Shaping a nanobody against a Marinomonas Hpt domain protein

The target is an Hpt domain protein from Marinomonas, possibly just one domain of it: MVVDHPHFKSLKDILGRDKLVKVARSYEQDSQAKLIALEQAVQADDLDDVTHLSHSLKSASSNLALVSLASLFAQMEANASQGQTDALGELLQAAKAEYPAALRTLHELL

Its site is largely helical, mixing hydrophobic side chains with serines, histidines and other polar residues.

The starting nanobody, numbered sequentially rather than by an antibody scheme, is: EVQLVESGGGLVQPGRSLTLSCAASGFTSSNYLAGWYRQAPGKQRELVAAILNSVTNYADSVKGRFTISRDNAKNSIYLQMNSLRPEDTALYYCAIHPLDVLLRRRGEKYDYWGQGTQVTVSS

Co-folded model of the target and the binder:
């Protein structure tokens, strides 16, 4: 499930479409840069940066009801904060693969 | 247990100001959409103002007169009401809507509501 539709509908009803479009634009710009930085942090085994960036991406994704991406970033945050590196590469690739579909679905629901 | 407690209501003359406060306790996430709603006698509850981070939304009837804000350190949400009119008379509720979708999978409620605080604007 890429988007939690009941949650997204509630956001749209409360904030209004125009304001939610603004939130979505900010997410697109910020998340693209952070995803690149997250990949670099994983490659460098910089677990503090992985934890920080994953936490930020998890929160931003949750704000837009992007449940699949939020779950992937939560797993990366949990693994990195515990010093576990084995799954980070696989989780990152899953997040990168999901990201275009998440943006498409977000734009279709706006 | 999440609790929301509104305060600051009262009886005021038209044109005066009031500040409503909502103290949130028992809520561990800082990631939420907060709002103020009101319900006048015989009417349905309506959104007055909402805030998510720096993004705000207001009912047309209150734009330019009311301002929503929040203080994350105090876990409090505020509504500054200026130039009050008799039609603003209502029971005002604060609400928070958690945005952490993973918490909802663990039984987190979709929204939380306070008990309300009465605002009466009489000529």
């Amino acid at each position: 499930m890429v988007v939690d539709h009941p949650h997204f509908k509630s956001l749209k009803d409360i904030l209004g479409r125009d304001k939610l479009v603004k939130v979505a634009r900010s997410y697109e710009q910020d998340s693209q840069a952070k995803l690149i930085a997250l990949e670099q942090a994983v490659q460098a085994d910089d677990l503090d940066d992985v934890t920080h960036l994953s936490h930020s991406l998890k929160s931003a994704s949750s704000n837009l009801a992007l449940v699949s991406l939020a779950s992937l970033f939560a797993q990366m945050e949990a693994n990195a904060s515990q010093g576990q590196t084995d799954a980070l590469g696989e989780l990152l690739q899953a997040a990168k693969a999901e990201y275009p579909a998440a943006l498409r679905t977000l734009h279709e629901l706006l | 247990e999440v609790q929301l407690v509104e305060s600051g209501g009262g009886l005021v003359q038209p044109g005066r100001s009031l500040t409503l406060s909502c103290a949130a306790s028992g809520f561990t996430s800082s990631n939420y959409l907060a709002g103020w709603y009101r319900q006048a006698p015989g009417k349905q509850r309506e959104l007055v103002a909402a805030i998510l981070n720096s993004v705000t939304n207001y009912a047309d009837s209150v734009k330019g007169r009311f301002t929503i804000s929040r203080d994350n350190a105090k876990n409090s949400i505020y509504l500054q009401m200026n130039s009050l009119r008799p039609e603003d008379t209502a029971l005002y509720y604060c609400a928070i809507h958690p945005l952490d979708v993973l918490l909802r999978r663990r039984g987190e409620k979709y929204d939380y509501w306070g008990q309300g605080t009465q605002v009466t604007v009489s000529s």

Every structure and effect on binding described here comes from computation, not experiment. Target residues are marked as such; all others belong to the binder. Each trial modifies the incumbent, the best design so far.

Problem 1. Will S30D, N31A and H97L let the binder engage the target more strongly?

Solution. Yes, far more strongly in the prediction, and all three carry forward. In CDR1, S30 has no stable partner, whereas D30 hydrogen-bonds to target S59, a natural pairing of carboxylate and hydroxyl. Position 31 remains peripheral. In CDR3, H97L trades packing against target I14 for a brush with target S10, while V101 gains target A70. The new hydrogen bond plausibly helps, but no substitution is isolated.

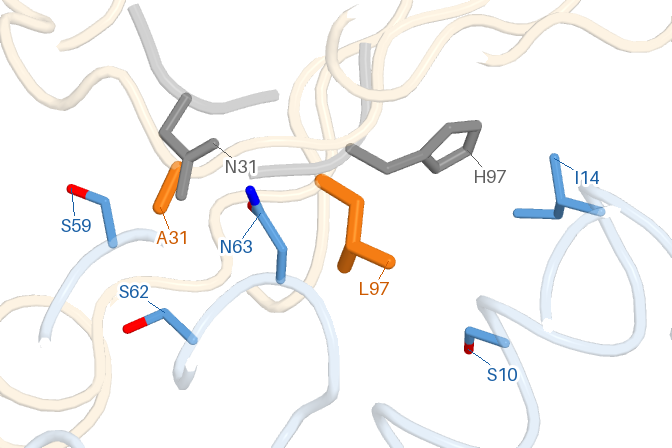
N31A and H97L near target S10, I14, S59 and N63, with old side chains gray, new ones orange and target residues blue. Each close-up shows one of several predicted models, with close polar atoms joined by dashes; the discussion ignores those that don't recur across predictions.

Problem 2. Are A50M, L52N and L99Y likely to harm binding?

Solution. Yes, they are predicted to be very harmful. In the incumbent, CDR2's A50 grazes target I14 and L15, L52 rests against target L15 and N63, and CDR3's L99 meets target H7, S62 and N63. The variant cannot be placed reliably, so crowding and lost hydrophobic contact are only possible explanations.

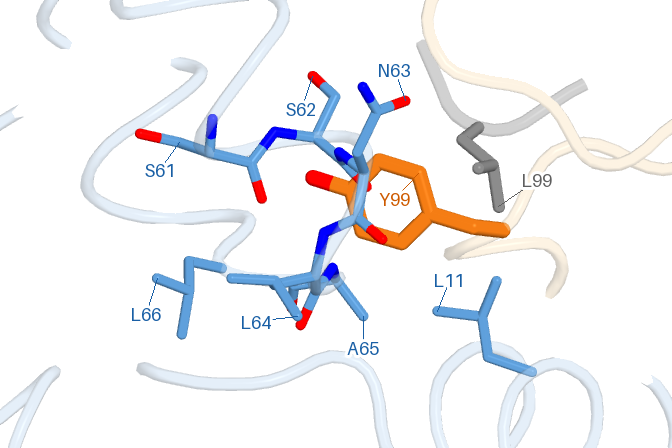
L99Y laid onto the incumbent's pose, near target L11, S62 and N63.

Problem 3. Hypothetically, would D30Y, Y32V and L99R make binding worse or better?

Solution. Worse, as modelled. Y30 only skims target H55, giving up the hydrogen bond to target S59. Position 32 stays marginal, and charged R99 loses leucine's packing. Either loss may outweigh the new contacts made by neighboring CDR3 residues.

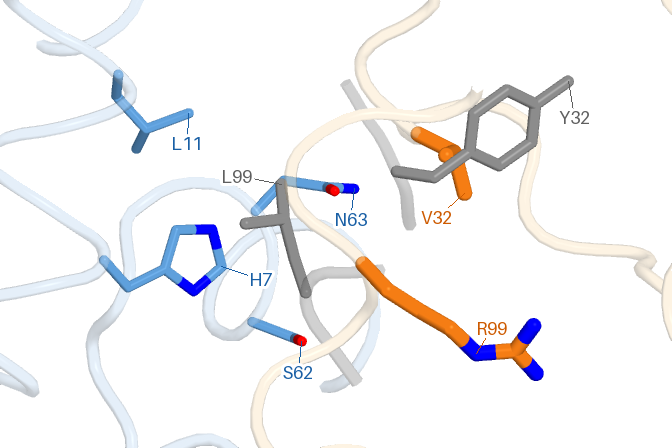
L99R and Y32V near target H7, L11, S62 and N63.

Problem 4. Will L97R and V101I strengthen the binder's hold?

Solution. No, a weaker hold is predicted. R97 gains packing with target H7 and a hydrogen bond to target S10, while I101 keeps target V67 but loses target A70. Valine may fit that patch better, or arginine may pay for shedding water.

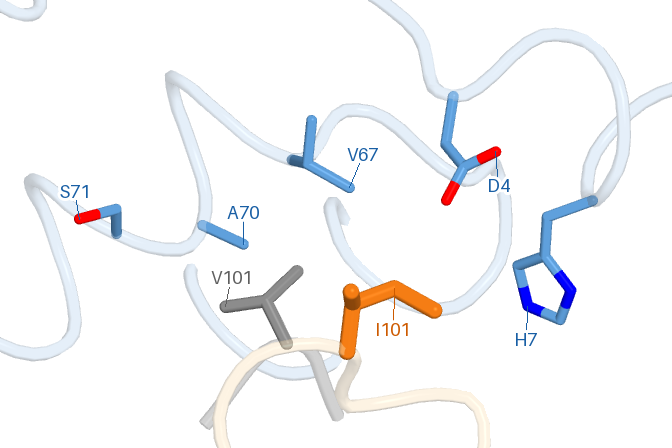
V101I near target V67, A70 and S71.

Problem 5. Are L99Y and D100E likely to be harmful?

Solution. Yes, predicted binding falls sharply. Y99 lies against target K58 and S62, abandoning leucine's contacts with target H7 and N63. E100 loses aspartate's faint contact with target K58 and S62. The aromatic ring may be too bulky for leucine's place.

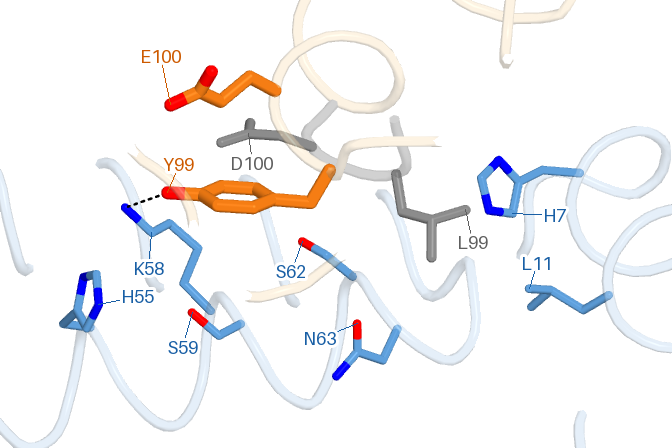
L99Y and D100E near target H7, K58, S62 and N63.

Problem 6. Would N53T and N57I make this a worse binder or a better one?

Solution. Much worse, by prediction. In CDR2, N53 only brushes target N63, but N57 hydrogen-bonds to the backbone of target I14. Isoleucine's side chain cannot make that bond, a plausible cause, though the variant has no dependable structure to check.

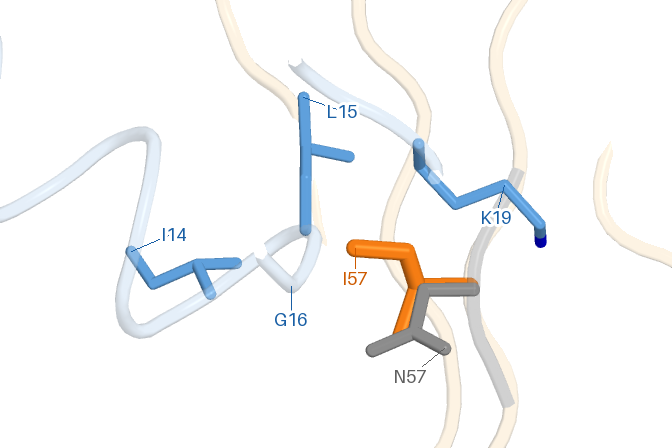
N57I laid onto the incumbent's pose, near target I14, L15 and K19.

Problem 7. Will L102S and D111Q let the binder engage more strongly?

Solution. Yes, more strongly as computed, and both join the incumbent. L102 only grazes target A74, and neither new CDR3 residue makes a lasting contact. Elsewhere, L52 gains target L11. The contacts do not clearly explain the improvement.

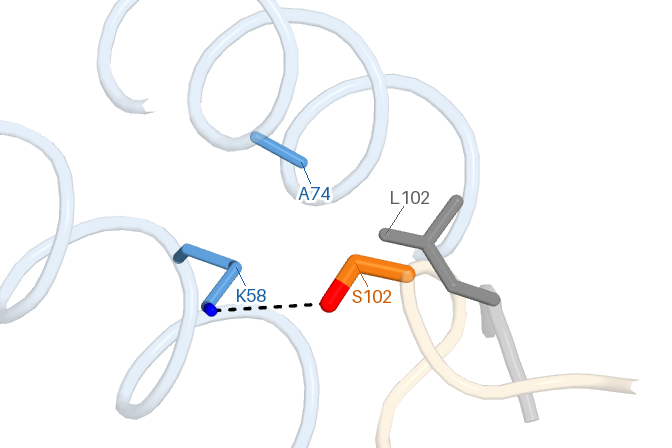
L102S near target K58 and A74.

Problem 8. Are Y32N, D100E and S102M likely to damage binding?

Solution. Yes, severe damage is predicted. M102 reaches target H7, position 32 remains marginal, and E100 has no stable partner. Despite gains elsewhere, D30 loses its bond to target S59 and V101 leaves target V67, suggesting that the new contacts displace more useful ones.

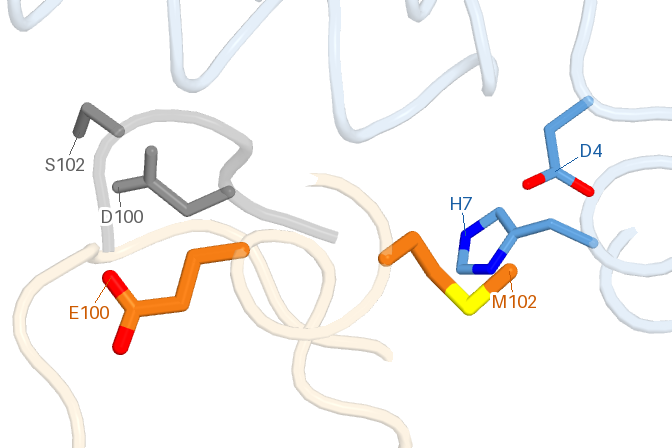
S102M and D100E with target D4 and H7, the incumbent laid onto the new pose.

Problem 9. Hypothetically, would A31H, L52Y and L99H worsen binding or improve it?

Solution. They greatly worsen modelled binding. Y52 keeps target N63 but loses target L11 and L15, while H99 gives up target H7 and L11. H31 makes little contact, and D30's hydrogen bonds disappear. Rigid rings may fit this surface less well than leucines do.

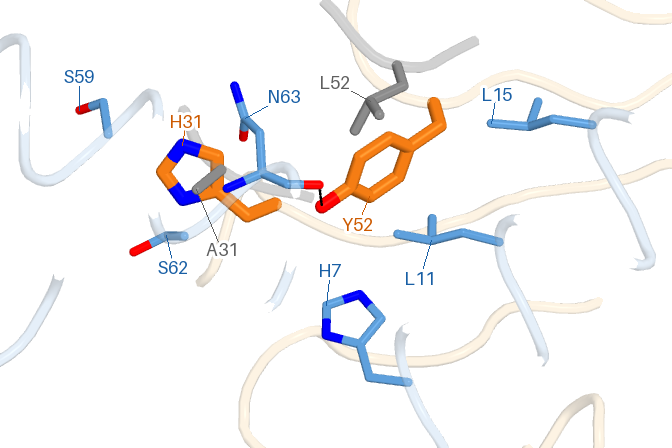
L52Y and A31H near target L11, L15, S59 and N63.

Problem 10. Will V55L, S102R and R104K tighten the interaction?

Solution. No, it is predicted to be far weaker. In CDR2, V55L exchanges target V23 for target L15. Position 102, previously unengaged, now puts a positive charge near target K58, and K104 loses arginine's salt bridge to target D4. Charge repulsion and altered packing may both contribute.

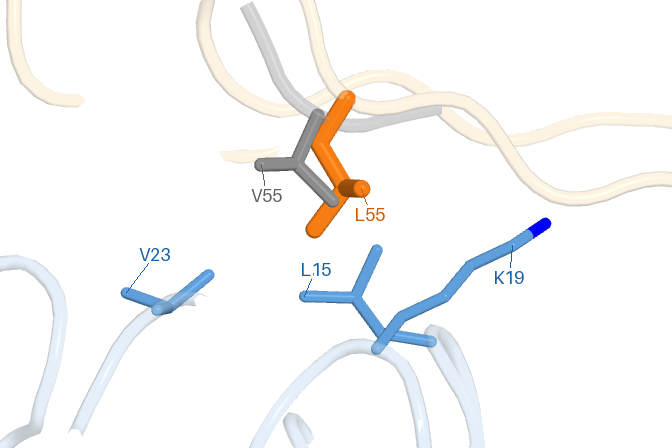
V55L near target L15, K19 and V23.

Problem 11. Are N57L, P98Q and D100L likely to be harmful to binding?

Solution. Yes, the expected harm is large. L57 lies against target L15, K19 and V23 but forfeits asparagine's bonds to the backbone of target I14 and L15. Positions 98 and 100 lose their light contacts. The binder shifts and framework L47 leaves target I14, consistent with N57 anchoring the pose.

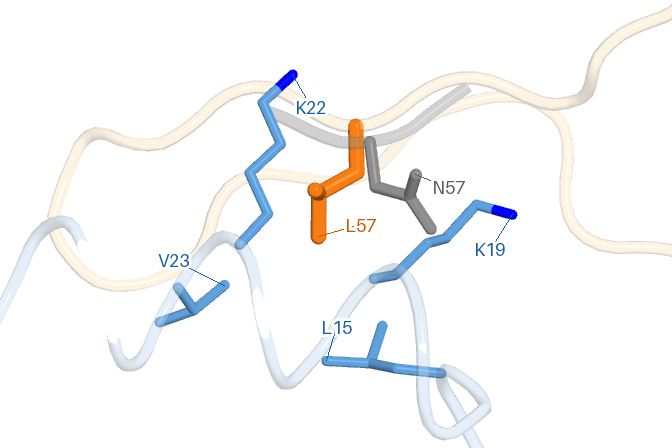
N57L near target L15, K19 and V23, the incumbent laid onto the new pose.

Problem 12. Would L33V and L99Y make binding worse or better?

Solution. Worse, in the prediction. CDR1's L33 spans target L11, I14 and L15, whereas the shorter valine reaches only target I14. Y99 keeps target H7 but swaps target L11 for target D4 and S62. Thinner coverage of the hydrophobic patch probably contributes.

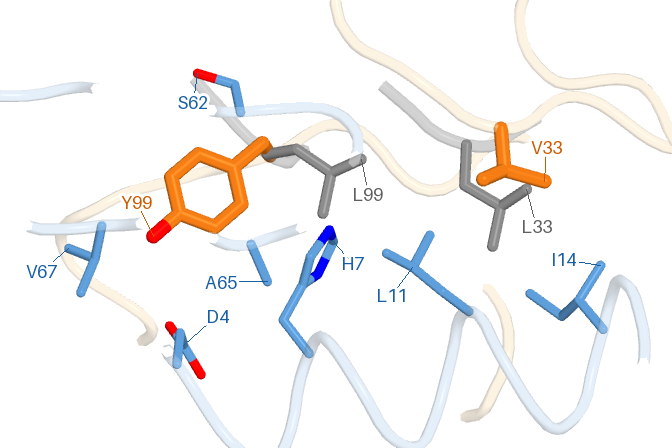
L99Y and L33V near target D4, H7, L11, I14 and S62.

Problem 13. Will D30Q, L97H and R104Y let the binder engage more strongly?

Solution. No, far less strongly as modelled. Q30 loses the hydrogen bonds to target H55 and S59, while position 97 keeps target H7. Y104 replaces a salt bridge with broader packing and a hydrogen bond to target H7, which L99 relinquishes. These additions apparently cannot offset the losses.

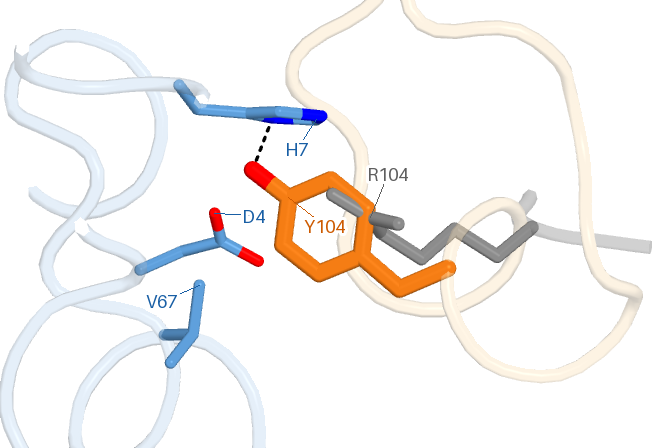
R104Y near target D4, H7 and V67, the incumbent laid onto the new pose.

Problem 14. Are L33V and K109R likely to hurt binding?

Solution. Yes, a large loss is predicted. V33 again misses target L11 and L15, and D30's hydrogen bonds vanish. In CDR3, R109 reaches target P6 and H7, where lysine has no stable contact. Shortening L33 is again a suspect, though never tested alone.

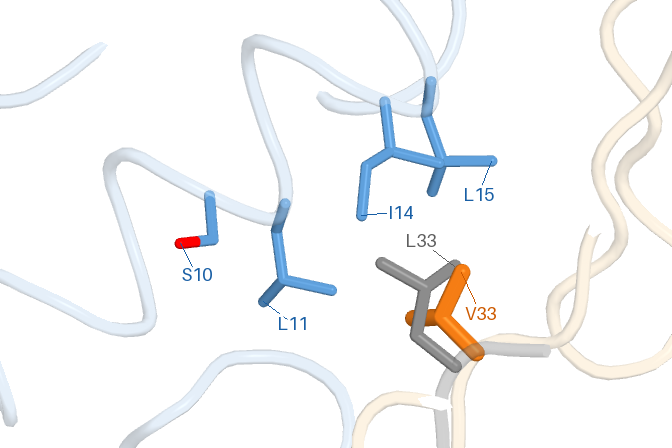
L33V near target S10, L11, I14 and L15.

Problem 15. Hypothetically, would L99Q and V101H make this binder worse or better?

Solution. Worse, by computed binding. Q99 hydrogen-bonds to target H7 but loses target L11. H101 bonds to target D4 instead of covering target V67, A70 and S71, and D30's bonds are lost. The new polar contacts seem a poor exchange for nonpolar packing.

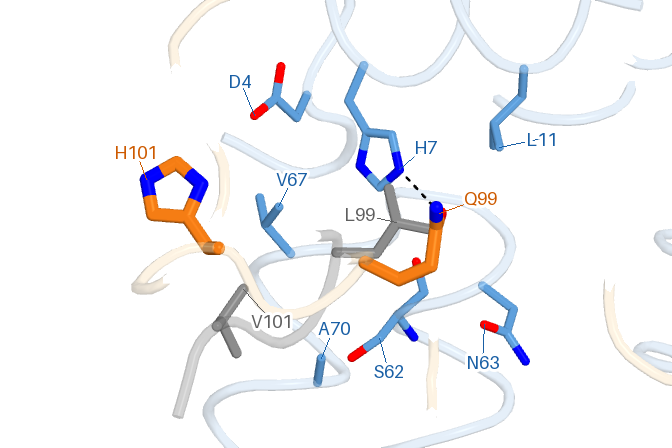
L99Q and V101H near target D4, H7, L11, V67 and A70.

Problem 16. Will R104D and Y110L strengthen engagement with the target?

Solution. No, predicted binding is about as strong, and the incumbent stays. D104 loses the salt bridge to target D4, and L110 loses tyrosine's contacts with target P6, H7 and S10. Those CDR3 contacts may be dispensable, or offset as R105 gains target H7 and L99 gains target N63.

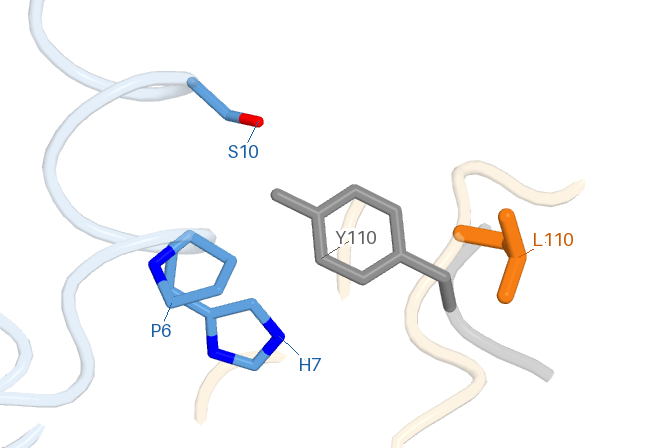
Y110L near target P6, H7 and S10.

The best design comes from trial 7, carries S30D, N31A, H97L, L102S and D111Q, and is predicted to bind far better than the start: EVQLVESGGGLVQPGRSLTLSCAASGFTSDAYLAGWYRQAPGKQRELVAAILNSVTNYADSVKGRFTISRDNAKNSIYLQMNSLRPEDTALYYCAILPLDVSLRRRGEKYQYWGQGTQVTVSS

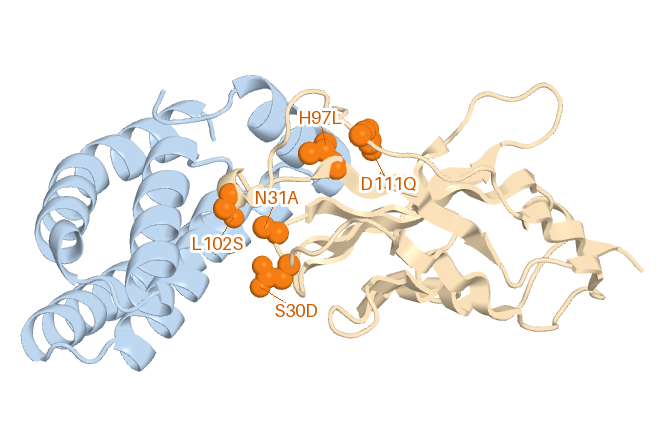
The final complex, with the target pale blue, the binder pale orange and substituted side chains as orange spheres.

Because every trial combines substitutions, advice on single positions remains inference. The predictions favor leucines at binder positions 33, 52 and 99, together covering target H7, L11, I14 and L15, with compact valines at 55 and 101. They also favor two polar anchors: D30 toward target H55 and S59, and N57 toward the backbone of target I14 and L15. R104 and Y110 appear more negotiable.

The predictions disfavor rings or polar side chains at 52 and 99, a shorter side chain at 33, hydrophobic replacements for N57, removal of D30's carboxylate, and positive charge beside target K58.